# Editing a nanobody against an acylphosphatase

The target is an acylphosphatase from the Patescibacteria group.

Target sequence: MKHLDILLSGRVQGVGLRYQAKETADKLGLYGCARNLNDGGVFIEAEGNKSSLNQFLEWLKSSPGISEIKESEISESKIKGYREFQIY

Starting nanobody, numbered sequentially rather than by an antibody scheme: QVQLQESGGGLVQPGGSLRLSCAASGSDFDYYDMGWYRQAPGKQREQVATISALDKTKYADSVKGRFTISRDNAKNTVYLQMNSLKPEDTAVYYCNARGGPRSPGGGDSWGQGTQVTVSS

Predicted complex (target, then binder):
Amino acid sequence: MKHLDILLSGRVQGVGLRYQAKETADKLGLYGCARNLNDGGVFIEAEGNKSSLNQFLEWLKSSPGISEIKESEISESKIKGYREFQIY
Amino acid sequence: QVQLQESGGGLVQPGGSLRLSCAASGSDFDYYDMGWYRQAPGKQREQVATISALDKTKYADSVKGRFTISRDNAKNTVYLQMNSLKPEDTAVYYCNARGGPRSPGGGDSWGQGTQVTVSS
Repeated sequence: MKHLDILLSGRVQGVGLRYQAKETADKLGLYGCARNLNDGGVFIEAEGNKSSLNQFLEWLKSSPGISEIKESEISESKIKGYREFQIY
Repeated sequence: QVQLQESGGGLVQPGGSLRLSCAASGSDFDYYDMGWYRQAPGKQREQVATISALDKTKYADSVKGRFTISRDNAKNTVYLQMNSLKPEDTAVYYCNARGGPRSPGGGDSWGQGTQVTVSS
């Protein structure tokens, strides 16, 4: 069980990315959240097993939908105990 | 923490090619940003190329078009393909692994380095 903080920059707001992140996380059994940031970025917290988290990262690499992820920052942090994946 | 070991350095003529490898041990390799740095005698260590956990690459201007960084997460390995080598590329090359800037205990891990010598 791991927790990833994922900060994304680029063409990431207004392109359906947060909804697709929830859809993908739900399919993978991941919990957490996705939210827009005031600077135009997207912040994602994802909790789950390593295999599911790696598949989620592979999905991000695929340039989901019409998004264009130019930069990313990924940090591992402590489990927060999310029970679902929500969009804010 | 991740442990890093470089290989593939050596002596090569100008215009030649080398491929550096950096093997990483640790379960967190997939989440790390990886990079190659180099240090020539009497100079400061400089960034050569980086590749993020999402495969986004950056290169120093002096190596653009000649060097290619890549990663293979299945093998926990990062590579530097160096083409069209010049004498000014002579240096010790170091592999680096870094967690994201928001990591609360994140620090850099460095390999011991591999020597690349380009001489006519």

Every structure here, and every gain, loss or tie in binding, is computed rather than measured.

## The helix and strand edge

Following D30E/P101S, how does the binder compare with its parent, the best design so far? It is predicted to bind better and becomes the new parent. In CDR1, D30 only grazes the target's N54, whereas the longer E30 hydrogen-bonds to it and forms a salt bridge with K50 on the same helix. In CDR3, S101 gives up the proline's contact with the target's E73. The extra reach of E30 is the likelier benefit, though neither edit is tested alone.

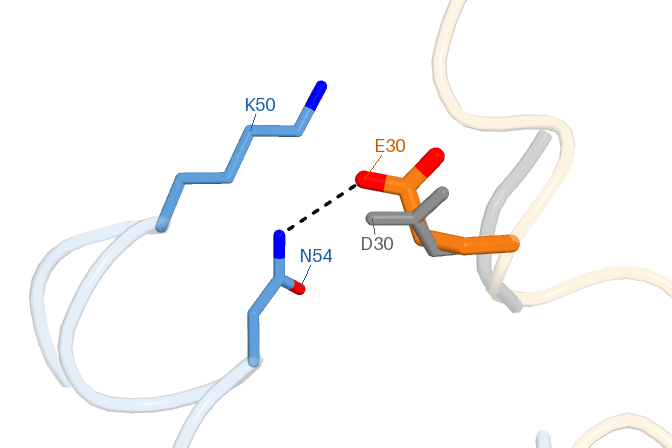
D30E beside the target's K50 and N54, with the old side chain gray, the new one orange and target residues blue. Only one of the repeated predictions is pictured each time, with dashes for its possible hydrogen bonds; the discussion ignores those that don't recur across predictions.

Is the S52H/R102Q mutant better, worse or tied? Far worse, by prediction, with no reliable bound arrangement. In the parent, S52 in CDR2 hydrogen-bonds to the target's S72, while R102 in CDR3 just brushes E73. A histidine ring may not fit where the small serine sits, but the edits arrive together.

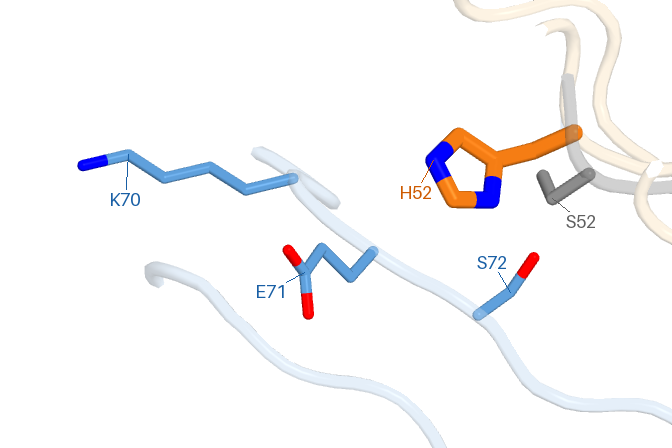
S52H with the target's K70, E71 and S72.

Suppose R102H is introduced alone. What happens to binding? Little change is predicted, and the parent stays. The faint touch on the target's E73 disappears, and H102 finds no lasting partner. The arginine seems dispensable, which points to S52H as the likelier trouble in the previous mutant.

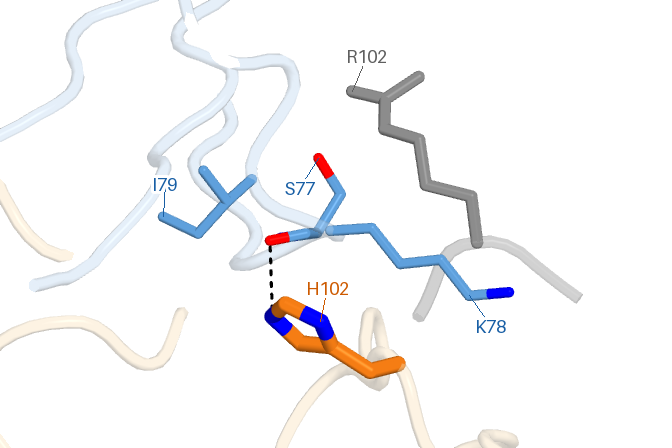
R102H with the target's S77, K78 and I79, the old binder superimposed on the new pose.

Is binding impaired by G100P? Not at all; it is predicted to improve, and the edit is kept. The CDR3 glycine hardly meets the target's S75 and E76. Proline rests against both and makes a backbone-to-backbone hydrogen bond with E76, although the binder's L54 loses contact with the target's I74. The ring probably adds surface while holding the loop in a shape that suits this strand.

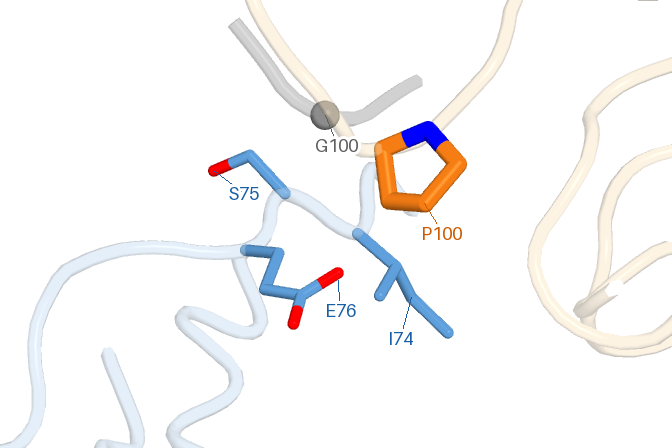
G100P with the target's I74, S75 and E76.

Is D28E likely to hurt the interaction? Yes, it is predicted to, so D28 stays. This CDR1 aspartate forms salt bridges with the target's K2 and K50, despite lying near the like-charged E76. Glutamate keeps K2 and the unfavorable neighbor but loses K50. The shorter acid appears better placed to serve both lysines.

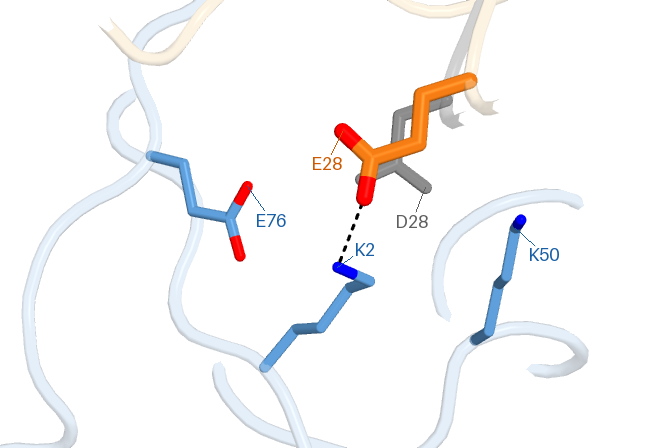
D28E with the target's K2, K50 and E76.

## Around the target's K61

Does S52T/D55N make the binder stickier? No, it is predicted to be much less sticky, and no convincing complex emerges. In the parent's CDR2, S52 hydrogen-bonds to the target's S72, and D55 lies against K61 in a salt bridge. Threonine adds a branch, and asparagine removes the charge. Either could be responsible, and both are dropped.

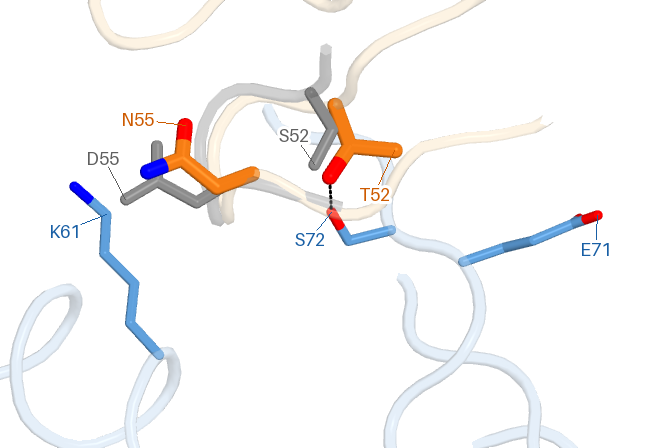
S52T/D55N with the target's K61, E71 and S72.

With D55W alone, how does the binder compare with the parent? It is predicted to bind far worse, and its position on the target becomes uncertain. Tryptophan cannot replace the salt bridge to the target's K61 and needs much more room. Lost charge, added bulk or both may account for the drop.

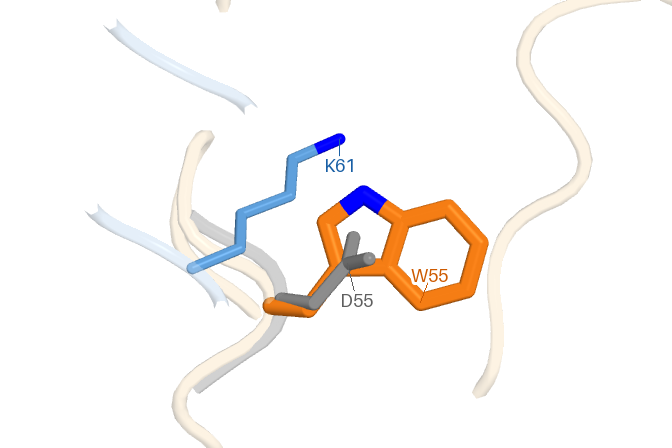
D55W with the target's K61.

Would you tag Y31W/L54R as better, worse or a tie? The prediction is far worse, without a dependable docking. The parent's Y31, in CDR1, lies against the target's K2, L4 and L57 and hydrogen-bonds to N54. Its L54, in CDR2, nestles among the target's L57, L60, K61 and S72. Arginine would bring a positive charge into a largely greasy site beside a lysine, making it the natural suspect, though the pair cannot establish that.

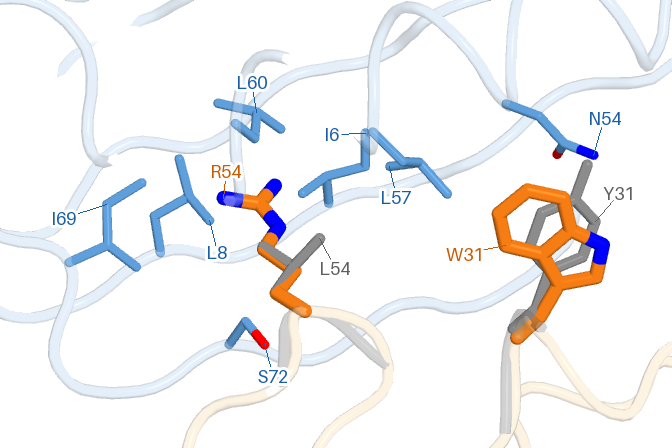
Y31W/L54R with the target's I6, L8, N54, L57, L60, I69 and S72, the mutant superimposed on the parent's pose.

What would happen to binding with D55E? It is expected to stay about the same, so the parent is retained. Glutamate preserves both the close contact and the salt bridge with the target's K61. Alongside the asparagine and tryptophan mutants, this suggests that negative charge matters here more than exact length.

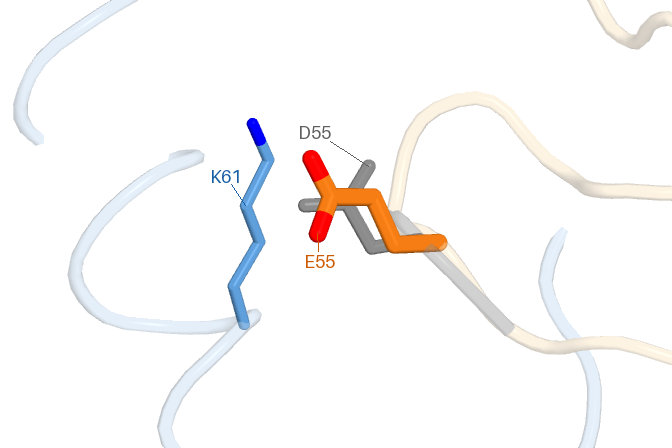
D55E with the target's K61.

## The hydrophobic patch and its rim

Does Y31W/K56R impair binding? No, it is predicted to enhance it, and both edits are carried forward. Like the tyrosine, W31 touches the target's K2 and L4 and hydrogen-bonds to N54, but it trades L57 for K50 and L53. In CDR2, R56 retains the lysine's hydrogen bonds to the target's S63 and I69 backbone, loses contact with K70, and gains a bond to the K61 backbone.

Elsewhere, the binder's S52 lets go of the target's S72, and its A53 loosens from I74. The broader ring and the arginine's additional hydrogen-bond donors could each help, so the credit cannot be divided. The result does strengthen the case against L54R in the earlier pair.

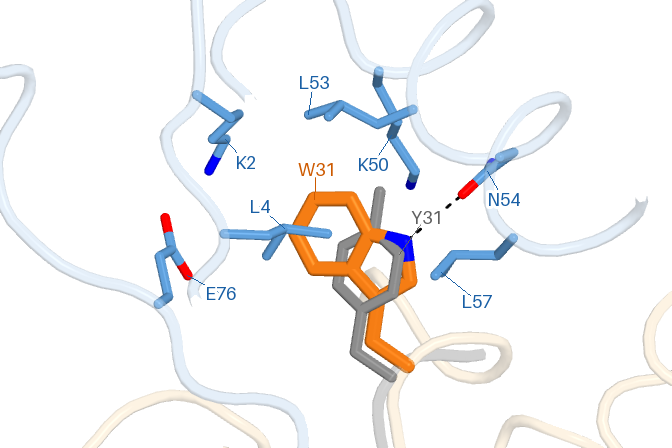
Y31W with the target's K2, L4, K50, L53, N54, L57 and E76.

Could you say whether L54F is likely to hurt the interaction? Yes, a large loss is predicted, and leucine stays. Phenylalanine keeps the leucine's neighbors and also reaches the target's L8, I69 and I74. The binder's A53 gains a backbone hydrogen bond to the target's K61, while D55 no longer lies snugly against that lysine. The added contacts do not explain the loss; perhaps the ring is too large and forces CDR2 into a poorer fit.

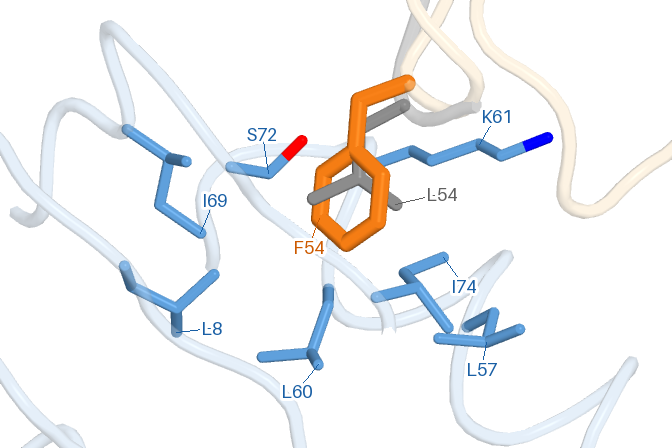
L54F with the target's L8, L57, L60, K61, I69, S72 and I74.

Is the binder stickier with R56T? No, it is modelled as less sticky, so R56 remains. Threonine sits against the target's I69, K70 and E71 but forfeits the hydrogen bonds to S63 and to the backbones of K61 and I69. The binder's S52 regains its bond to the target's S72, and A53 and L54 settle against I74, yet these do not compensate. Position 56 seems to need a long donor, such as lysine or arginine, to reach across to the target's loop.

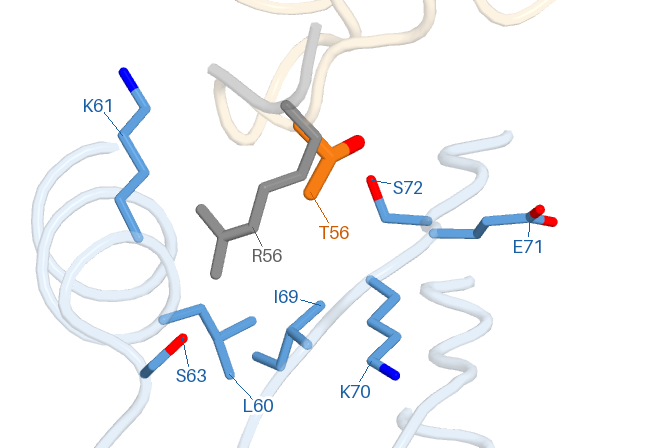
R56T with the target's L60, K61, S63, I69, K70, E71 and S72.

Following E30Y, how does binding compare with the parent's? It is predicted to be far worse, and the edit is discarded. In this parent, E30 touches and hydrogen-bonds to the target's N54; tyrosine keeps only the touch. That seems a small change for so large a drop. Removing an acid near the target's K50, its salt-bridge partner in an earlier model, may also contribute.

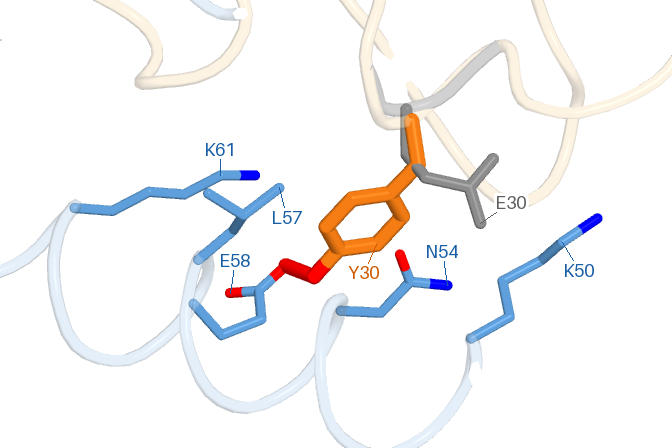
E30Y with the target's K50, N54, L57, E58 and K61.

Which describes L54M/D55L: better, worse or tied? Far worse in the prediction, which finds no trustworthy binding mode. Methionine puts a more flexible chain in the site formed by the target's L57, L60, K61 and S72, and leucine removes the acid that pairs with K61. The loss fits the other mutants with an uncharged residue 55, but it cannot show whether M54 alone would be tolerated.

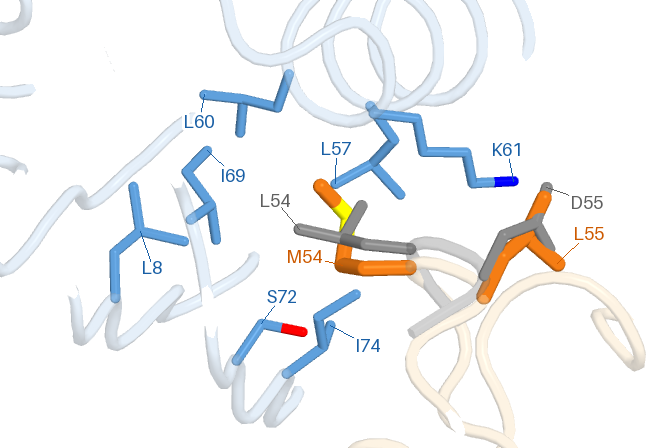
L54M/D55L with the target's L8, L57, L60, K61, I69, S72 and I74.

## Along the strands and helix

Suppose P100S is introduced. What becomes of binding? It is expected to weaken, so proline is retained. P100 here lies along the target's I74, S75 and E76, with its backbone bonded to that of E76. Serine merely skims E76, and renewed contact between the binder's L54 and the target's I74 does not make up the difference. Serine has the backbone atoms for that hydrogen bond but, like glycine, probably lacks the rigidity to hold them in place.

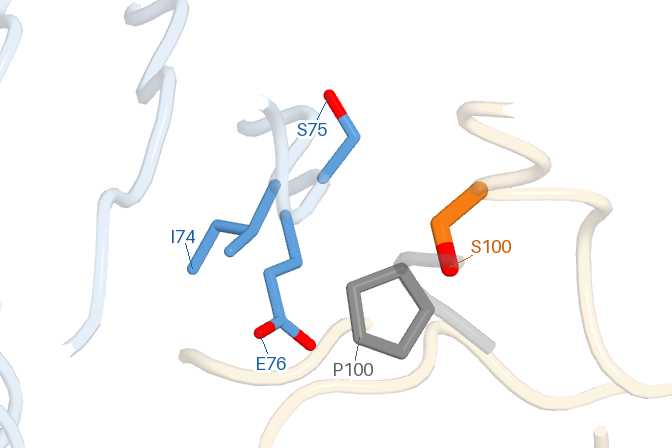
P100S with the target's I74, S75 and E76.

Is binding impaired by W31F? Yes, severely, according to the prediction, and W31 stays. Phenylalanine still touches the target's K2, L4 and K50, and it meets N54 and L57 while leaving L53. However, it has no polar group to hydrogen-bond with N54. Both tyrosine and tryptophan make that bond, suggesting that an aromatic ring alone is not enough.

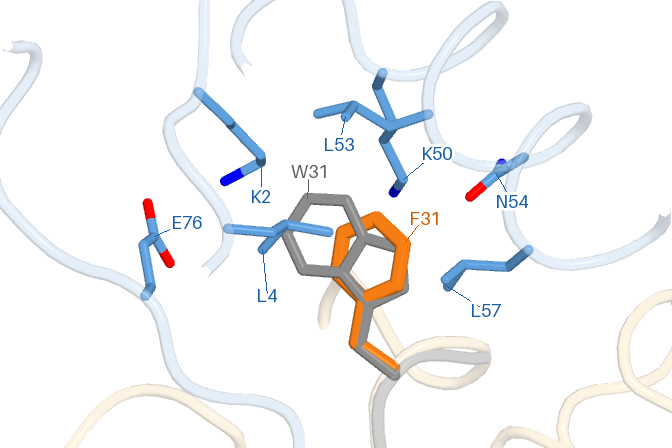
W31F with the target's K2, L4, K50, L53, N54, L57 and E76.

Would K58N/D108N be likely to hurt the interaction? Yes, weaker binding is predicted, and neither edit is kept. K58 in CDR2 forms a salt bridge with the target's E71, which the shorter, neutral asparagine no longer contacts. Position 108 in CDR3 has no persistent target partner before or after. The lost bridge is the simplest explanation, though an indirect effect of D108N remains possible.

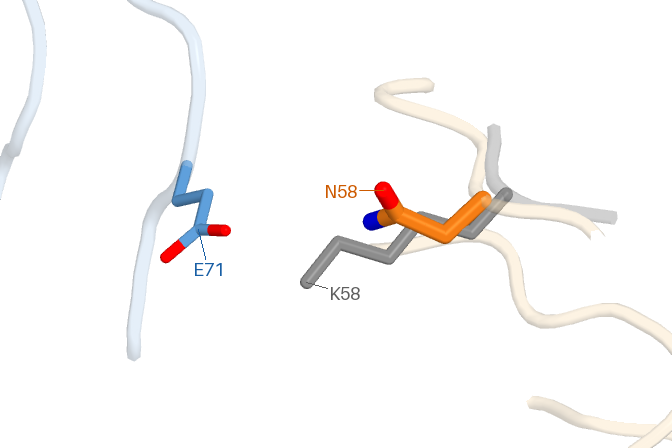
K58N with the target's E71.

Does A53V make the binder stickier? Yes, it is predicted to be stickier, and the edit is adopted. The CDR2 alanine only lightly touches the target's K61 and I74, whereas valine sits firmly against I74. Its added methyl groups probably fill a small gap beside that hydrophobic side chain.

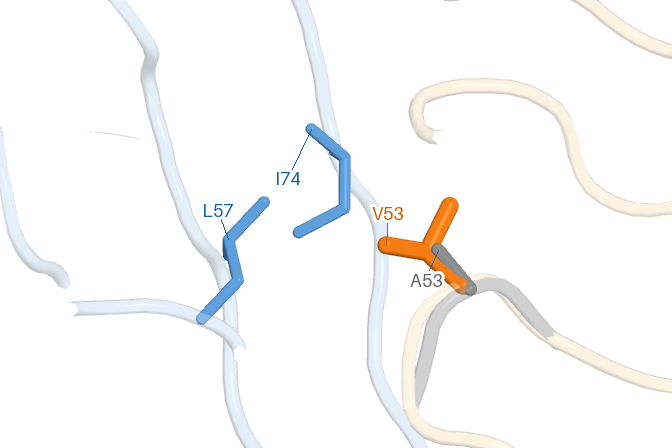
A53V with the target's L57 and I74.

## What the target asks of a binder

The best design overall carries D30E/Y31W/A53V/K56R/G100P/P101S. It has a confidently modelled interface and is predicted to bind far better than the starting nanobody.

Final sequence: QVQLQESGGGLVQPGGSLRLSCAASGSDFEWYDMGWYRQAPGKQREQVATISVLDRTKYADSVKGRFTISRDNAKNTVYLQMNSLKPEDTAVYYCNARGPSRSPGGGDSWGQGTQVTVSS

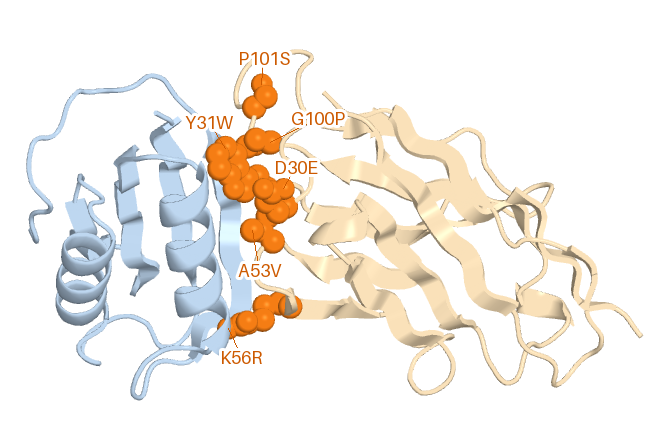
The whole final complex, with the target pale blue, the binder pale orange and side chains that differ from the start as orange spheres.

In CDR1, the predictions favor acids facing the target's lysines: aspartate at 28 for K2 and K50, and glutamate at 30 for K50 and the neighboring N54. Position 31 suits an aromatic residue that can also hydrogen-bond to the target's N54, with tryptophan in the best design.

In CDR2, they favor moderately sized hydrophobic residues, with valine at 53 against the target's I74 and leucine at 54 against L57 and L60. Around these belong an acid of either length at 55 for the target's K61, a long donor such as arginine at 56 for S63 and the nearby backbone, and lysine at 58 for E71. In CDR3, they favor proline at 100, pairing with the backbone of the target's E76, while position 102 appears to matter little.

The predictions argue against lengthening D28, putting tyrosine at 30, removing the polar group at 31, placing an aromatic ring at 54, shortening residue 56 or making position 100 flexible. They also discourage losing the charge at 55 or 58, making 54 positive and enlarging S52, although much of that evidence comes from paired edits.